Engineer: The target is a DUF3310 domain-containing protein, possibly just one domain of it: MSEYICHCGHPGLGCRCTFPITDEAPPPHNCGGSNCDGLVWPRPKPDMVNHPPHYSAQPGIPFECIEITRNMTFCAGNAVKYLWRSDFKNGRQDIEKAQWYLDDALRHADPIFLRMDLYVEREVERKLDVVAQAQTNPHRQWFFIAIRDRHLEAAIECVRNLLIT

The starting design is a 65-residue minibinder: SVEERLKEFLKENEDKLDKYIKERIERYLKFIKGFKFKNEKHREAQERIMESLFSALKREFKEKQ

Structure prediction before any mutation:
């Protein structure tokens, strides 16, 4: 009997994916389960019909901010949200809010991310890379890379650099 | 320069680096090359960020040995 792990979060719901147990992250996959879309899916889908996310995808980014921040702790997630939003609304005020949240996360030694399956973790990292590559401001690029690399102090420095303008 | 030191680190440890650390280094090098700065303060700020990220990456590599 083959040993396998379902990574879509809904074993027994039509999922037939199997992967060997290794230290390496498995590739993205489509397992044919009702809740799979080629990614590990540990959470409910957002409500796109009744309340579209205020922080819709930036140009050249084919996903919404919530797809990253849903996997983040409260303060770190809010910081990403405000950096994302700052291009579309109250730019400096939003960056200052991001700074406050990051400082609070540092003061309380908060992790940047919630606990994630390896598949989800790799997808969140990939999405952060896409976001970083889409930025034209280098401090914004490095901010999203610092978040990806779980380097809270570097992320704080990036936000400070955005405010120095 | 941090860029030169990243390249040396990649070269010196090529056989020991896992693919995720290699990809991270290559991404850092790509971002360093891809942007011109408005002023000296922005250039200095990037250097500090790069030093911090490089230091953290080196600690992670050492812990995996």
């Amino acid at each position: 009997m083959s040993e396998y792990i379902c990574h879509c979060g809904h074993p027994g719901l039509g999922c037939r994916c199997t992967f060997p147990i290794t230290d390496e992250a498995p590739p993205p996959h489509n397992c044919g389960g009702s809740n799979c879309d080629g990614l590990v899916w540990p959470r409910p889908k957002p409500d796109m019909v009744n309340h579209p996310p205020h922080y819709s995808a930036q140009p050249g980014i084919p996903f919404e901010c919530i797809e990253i921040t849903r996997n983040m702790t409260f303060c770190a997630g809010n910081a990403v949200k405000y950096l994302w939003r700052s291009d579309f609304k109250n730019g400096r005020q939003d960056i200052e809010k991001a700074q406050w949240y990051l400082d609070d996360a540092l003061r309380h030694a908060d992790p940047i991310f919630l606990r994630m399956d390896l598949y989800v973790e790799r997808e969140v990292e990939r999405k952060l890379d896409v976001v970083a590559q889409a930025q034209t401001n280098p401090h914004r690029q490095w901010f999203f890379i610092a978040i990806r690399d779980r380097h809270l102090e570097a992320a704080i420095e990036c936000v400070r650099n955005l405010l120095i303008t | 320069s941090v860029e030169e030191r990243l390249k040396e680190f990649l070269k010196e440890n090529e056989d020991k680096l896992d693919k995720y650390i290699k990809e991270r280094i290559e991404r850092y090098l790509k971002f360093i090359k891809g942007f011109k700065f408005k002023n000296e303060k922005h250039r200095e700020a990037q250097e500090r960020i790069m030093e911090s990220l490089f230091s953290a990456l080196k600690r992670e590599f050492k812990e995996k040995q």

How does it sit on the target?

Analyst: All structures and binding effects here are computed predictions, not measurements. The binder lays its second and third helices against a mostly helical surface. Its Tyr28, Phe31, Ile32, Gln46, Ile49, Met50 and Leu53 gather around the target's Trp142, while Phe35 and Phe37, in the connecting loop, rest on the target's Pro138. Binder Arg24, Arg27 and Arg48 form salt bridges with target Asp149, Asp129 and Glu157, respectively. This design is our reference until a mutant beats it and takes over the role.

Engineer: Weaker or stronger: the binder with Leu53Phe?

Analyst: Weaker, by prediction. Leu53, in the binder's third helix, nestles among the target's Trp142, Ala146, His151 and Ala154. The mutant cannot be placed reliably, so its contacts are unknown. Phenylalanine is also hydrophobic, but its larger, rigid ring may fit that space poorly.

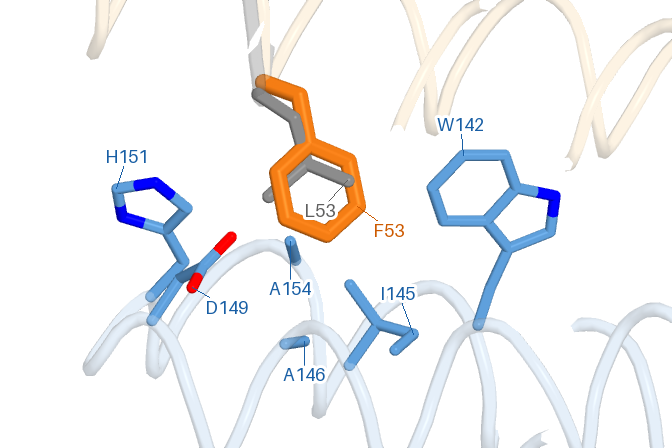
Leu53Phe, with the old side chain gray, the new one orange, and target residues including Trp142, Ala146, His151 and Ala154 blue. Each close-up shows one of several predicted models, with close polar atoms joined by dashes; the text follows the consensus of the predictions, so the two can differ.

Engineer: In which direction does Phe35Leu push binding?

Analyst: Downward, in the model. The binder's loop phenylalanine lies against target Thr136, Asn137 and Pro138. Leucine keeps the greasy character without the flat ring, but no dependable pose emerges to show why it does worse.

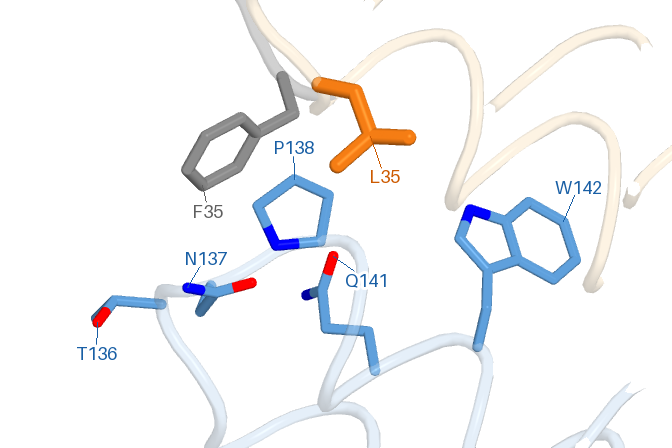
Phe35Leu laid onto the earlier design's pose, beside target Thr136, Asn137 and Pro138.

Engineer: Where does the Tyr20Phe mutant stand relative to the reference?

Analyst: Level with it in predicted binding. Tyr20, in the binder's second helix, leans on the target's Arg122. Phenylalanine removes only the hydroxyl, which therefore seems dispensable here, although the mutant's placement is uncertain. Tyrosine stays.

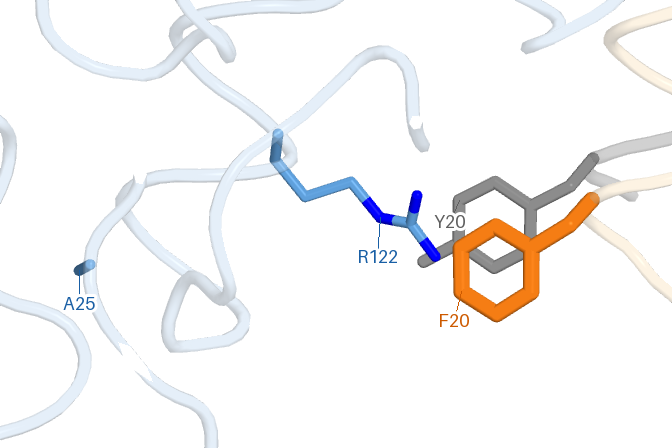
Tyr20Phe with target Ala25 and Arg122.

Engineer: Hypothetically, would Gln46Phe make this a worse binder or a better one?

Analyst: Worse, as computed. Gln46, in the binder's third helix, touches the target's Trp142 and hydrogen-bonds to it. A phenylalanine side chain adds bulk and cannot make that bond. Either could matter, but there is no trustworthy structure to tell them apart.

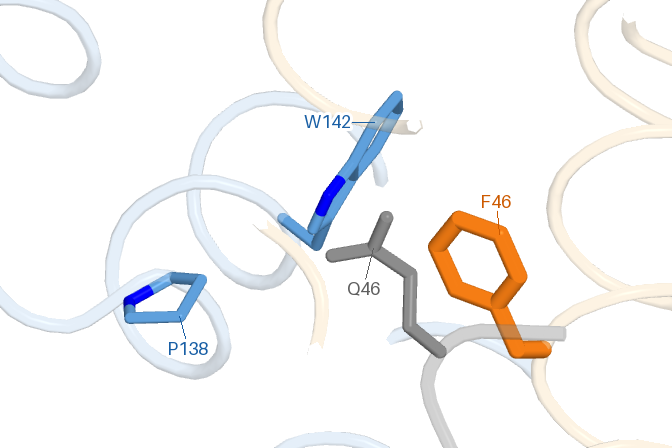
Gln46Phe with target Pro138 and Trp142.

Engineer: How does Phe35Lys alter the way the binder recognises the target?

Analyst: Predicted recognition is about unchanged, so phenylalanine is kept. The loop residue trades its packing against target Thr136, Asn137 and Pro138 for a hydrogen bond to target Gln141. That bond may make up for the missing ring, something leucine's side chain cannot offer.

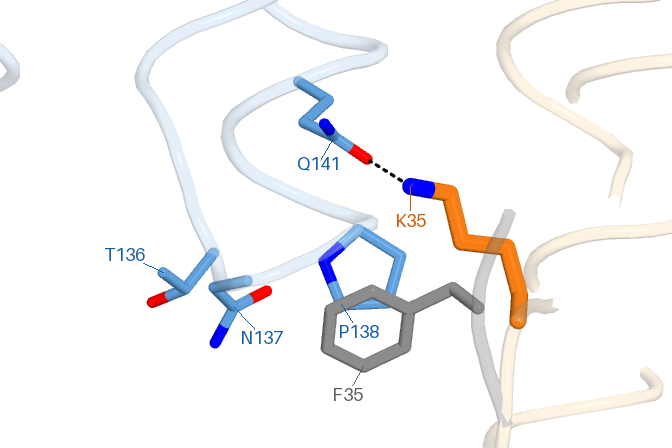
Phe35Lys with target Thr136, Asn137, Pro138 and Gln141.

Engineer: Is binding weaker or stronger with Tyr20Leu?

Analyst: It is expected to be weaker. The ring that lies against the target's Arg122 gives way to a branched aliphatic group. With the mutant's position on the target unresolved, contacts cannot explain the loss.

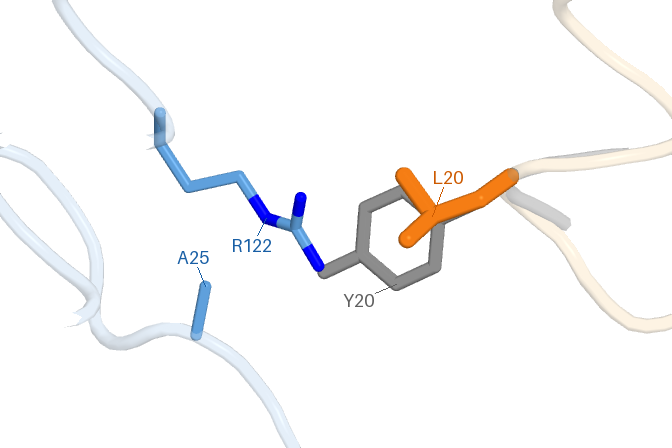
Tyr20Leu laid onto the earlier design's pose, with target Ala25 and Arg122.

Engineer: Which way does Tyr20Val + Ala45Tyr move binding?

Analyst: Downward, according to the prediction. In the reference, binder Tyr20 meets target Arg122, while Ala45, in the binder's third helix, only grazes target His139 and Asn161. One side chain shrinks and the other grows considerably. No reliable pose results, and neither replacement can be blamed alone.

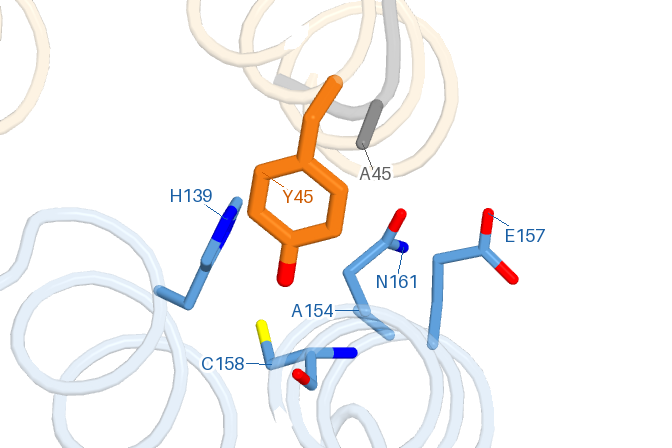
Ala45Tyr with target residues including His139, Glu157 and Asn161.

Engineer: Where does Ser52Met stand against the reference?

Analyst: Far ahead in predicted binding, and it becomes the new reference. Ser52, in the binder's third helix, hydrogen-bonds to the target's His151. Methionine gives up the side-chain bond, keeps the backbone one, and spreads across target His151, Glu153, Ala154 and Glu157. Its long, flexible chain probably covers surface that serine cannot reach; even glutamates offer nonpolar stems to pack against. Elsewhere, binder Tyr20 gains a hydrogen bond to target Arg122, and binder Arg27 gains contact with target Arg148 and a salt bridge to target Asp149.

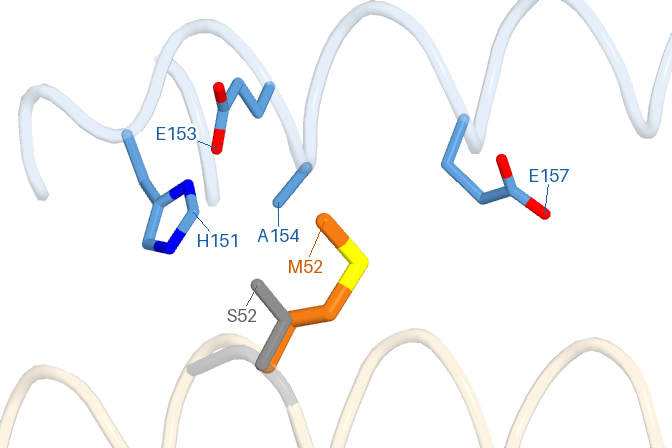
Ser52Met with target His151, Glu153, Ala154 and Glu157.

Engineer: Would adding Phe31Met make binding worse or better?

Analyst: Better, in the model, and it is carried forward. Phe31, in the binder's second helix, touches target Ala132, Gln133, Gln141, Trp142 and Ile145. Methionine keeps to the target's Gln141, Trp142 and Ile145. Binder Phe35 now reaches that tryptophan as binder Ile32 leaves it, and binder Arg27 loses its new links to target Arg148 and Asp149. The contacts do not clearly explain the gain, though a flexible chain may settle more easily here than a ring.

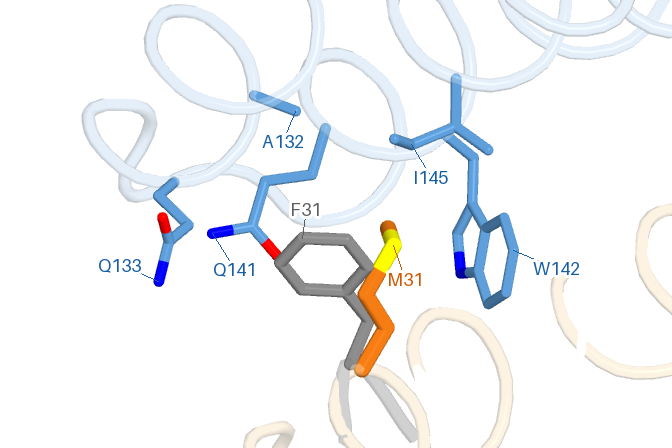
Phe31Met with target Ala132, Gln133, Gln141, Trp142 and Ile145.

Engineer: With both new methionines in place, how does Gln46Phe alter recognition?

Analyst: Predicted recognition worsens sharply. Phenylalanine still touches the target's Trp142, but glutamine's hydrogen bond to it is gone, and binder Phe35 comes away from target Gln141 and Trp142. The ring seems both to remove a polar partner and to disturb the neighbouring loop.

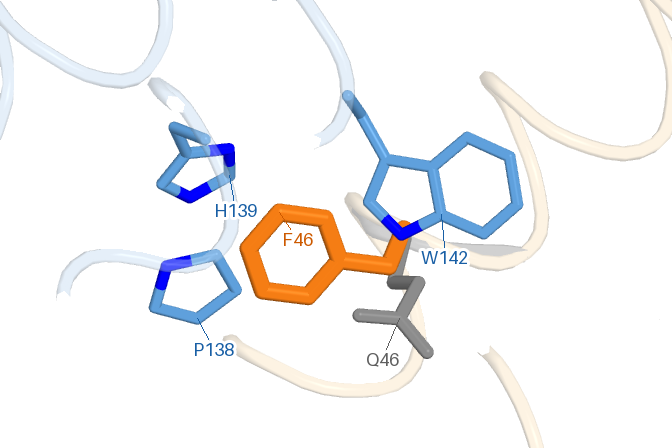
Gln46Phe with target Pro138, His139 and Trp142.

Engineer: Weaker or stronger: the binder with His42Glu + Met50Ala?

Analyst: Stronger, as computed, and both join the reference. They sit in the binder's third helix. His42 by now rests on target Thr165, whereas glutamate hydrogen-bonds to target His139, a natural partner for a carboxylate. Alanine at position 50 still touches target Trp142. Binder Ile32 returns to that tryptophan, binder Gln46 shifts from it to target Pro138, and binder Arg27 loses its packing against target Asp129. The new bond or the extra room may help, but their shares cannot be separated.

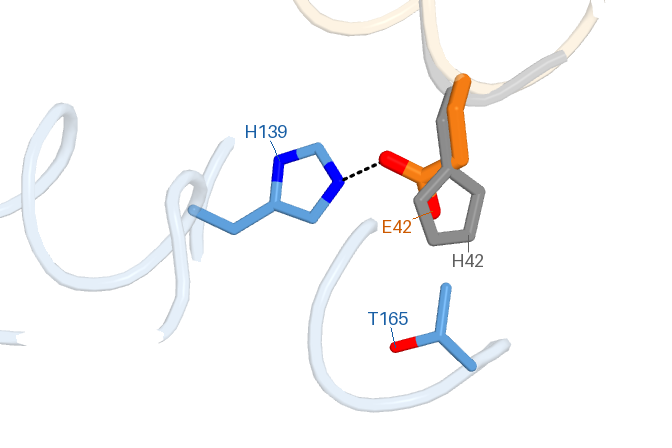
His42Glu with target His139 and Thr165.

Engineer: In which direction does Leu53Ser push binding?

Analyst: Downward, by prediction. Leucine fills the space between target Trp142, Ala146, His151 and Ala154, which serine scarcely reaches. Binder Met52 also loses its backbone bond and packing with target His151. Binder Arg24 and Ala56 pick up that histidine, and binder Tyr28 settles against target Asp149, without repairing the loss. Since phenylalanine also does worse, the site appears to want a medium-sized hydrophobic group.

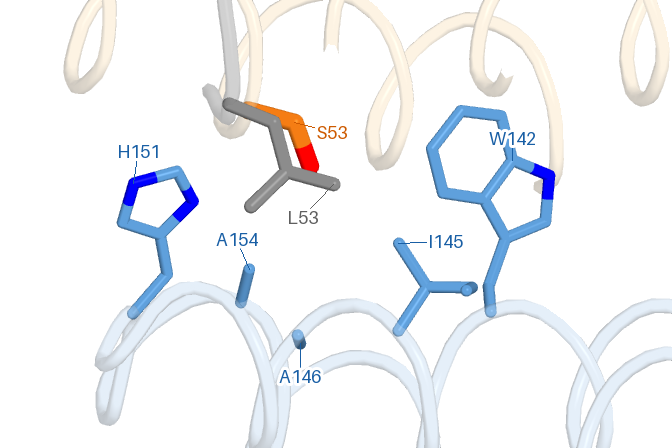
Leu53Ser with target Trp142, Ile145, Ala146, His151 and Ala154.

Engineer: Where does Ile49Val stand relative to the reference?

Analyst: Level with it, as modelled, so isoleucine stays. Valine is a carbon smaller, yet from the third helix it meets the same target residues, Trp142, Glu157 and Cys158, which may be why it is tolerated. Binder Arg27 slips off target Gln133, and binder Phe35 off target Trp142, at no evident cost.

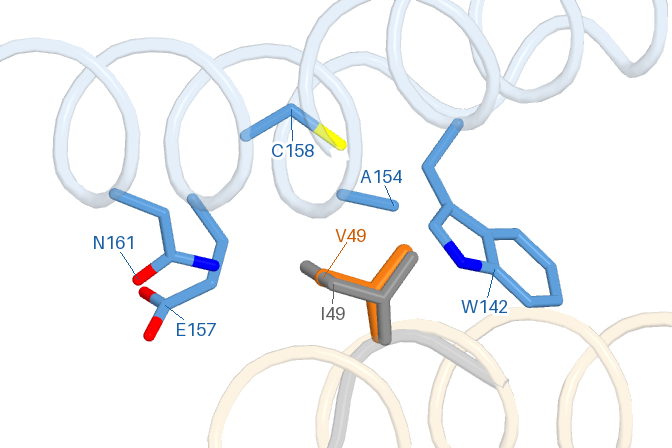
Ile49Val with target residues including Trp142, Glu157 and Cys158.

Engineer: Hypothetically, would Leu6Met make binding worse or better?

Analyst: Neither, the prediction says, and leucine remains. Position 6 lies in the binder's first helix, where neither side chain makes lasting contact with the target. Exchanging similar hydrophobic residues there presumably leaves the binding face alone.

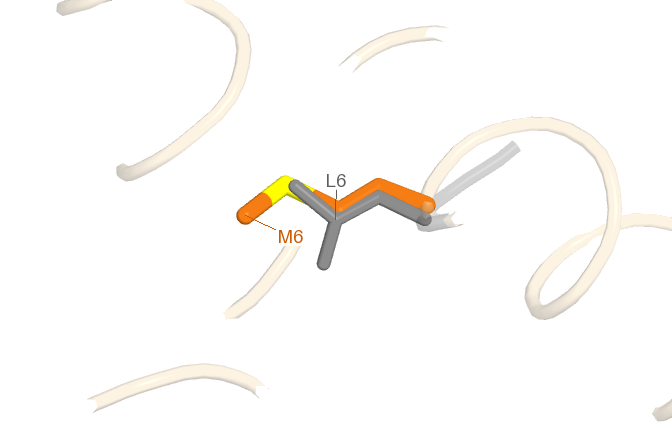
Leu6Met, with no target residue close enough to be drawn.

Engineer: What does Tyr20Asp do to recognition of the target?

Analyst: Computed recognition is essentially unchanged, and the reference stands. Aspartate exchanges tyrosine's packing against target Arg122 for a salt bridge with target Arg148, but also puts its negative charge near target Glu125. Gain and penalty may cancel. Meanwhile, binder Gln46 regains target Trp142 as binder Ile32 loses it, and binder Arg27 leaves target Gln133.

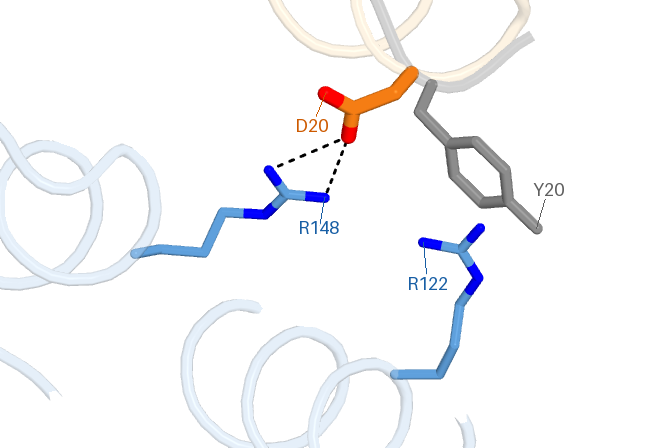
Tyr20Asp with target Arg122 and Arg148.

Engineer: Is the binder weaker or stronger with Gln46Ser?

Analyst: Stronger, in the prediction, making this the reference. Glutamine at this stage rests on target Pro138 and no longer hydrogen-bonds to target Trp142. Serine restores that bond. Binder Phe37 gains contact with the proline, although binder Glu42 loses its hydrogen bond to target His139. A small polar group probably satisfies the tryptophan while leaving room for the loop, which also fits phenylalanine's poor showing here.

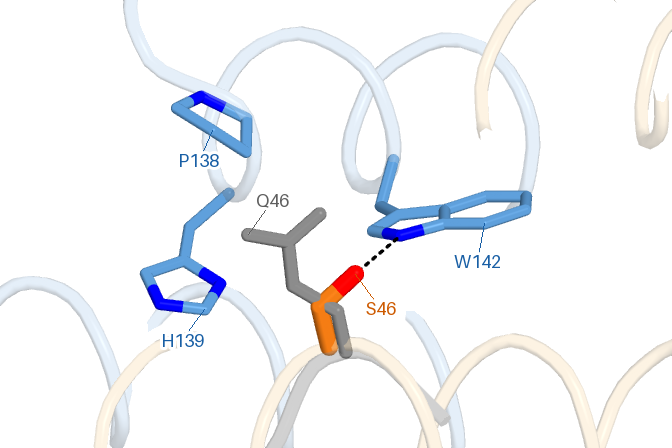
Gln46Ser with target Pro138, His139 and Trp142.

Engineer: Which way does Met31Trp + Ser46Phe push binding?

Analyst: Steeply downward, as modelled. Tryptophan keeps methionine's contacts, reaches target Asp129 and hydrogen-bonds to target Gln133. Phenylalanine replaces serine's bond to target Trp142 with simple packing. Binder Phe35 moves from that residue to target Asn137, and binder Glu42 leaves target His139. Phenylalanine at position 46 is the likelier culprit, given its earlier results, but the new tryptophan's own effect is unknown. Added contacts do not guarantee a better fit.

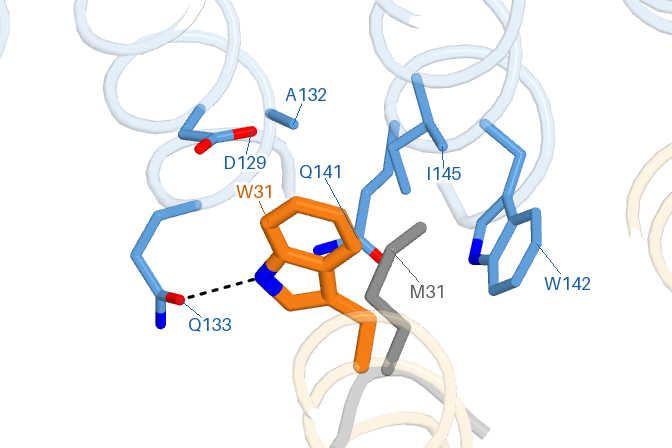
Met31Trp with target residues including Asp129, Gln133, Trp142 and Ile145.

Engineer: Where does Tyr20Lys stand against the reference?

Analyst: Level with it in expected binding, so tyrosine is retained. In this reference, binder Tyr20 lies against target Arg122 and Glu125 and hydrogen-bonds to the glutamate. Lysine forms a salt bridge with that same glutamate instead, apparently an even trade.

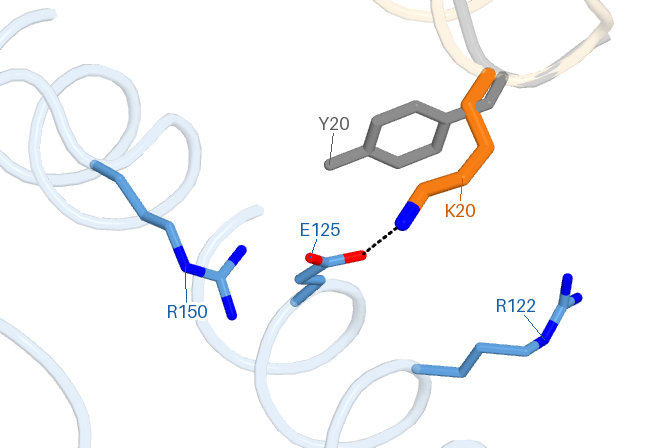
Tyr20Lys with target Arg122, Glu125 and Arg150.

Engineer: Which design comes out best overall?

Analyst: The one carrying Phe31Met + His42Glu + Gln46Ser + Met50Ala + Ser52Met. It is predicted to bind far better than the start, with a confidently modelled interface. Its sequence is: SVEERLKEFLKENEDKLDKYIKERIERYLKMIKGFKFKNEKEREASERIAEMLFSALKREFKEKQ

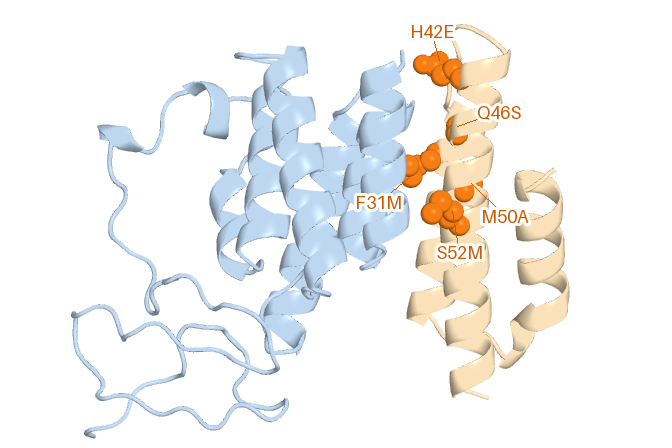
The whole final complex, with the target pale blue, the binder pale orange, and side chains that differ from the start as orange spheres.

Engineer: What does this target want from a binder?

Analyst: The predictions favor a snug, mostly hydrophobic surround for the target's Trp142, built from binder Tyr28, Met31, Ile32, Phe35, Ile49, Ala50 and Leu53. Beside it, binder Arg24 and Arg27 pair with target Asp149 and Asp129, though neither arginine is varied here.

On the binder, they favor methionine at 52 most clearly, stretched across the surface near target His151. They also prefer methionine over phenylalanine at 31, a small hydrogen-bonding residue at 46, and leucine at 53. Glutamate at 42 and alanine at 50 are supported only as a pair. Position 49 accepts isoleucine or valine, 35 accepts phenylalanine or lysine, and 20 tolerates an aromatic ring or either charge.

They argue against phenylalanine at 46 above all, and also against phenylalanine or serine at 53, leucine at 20 or 35, and valine at 20 combined with tyrosine at 45.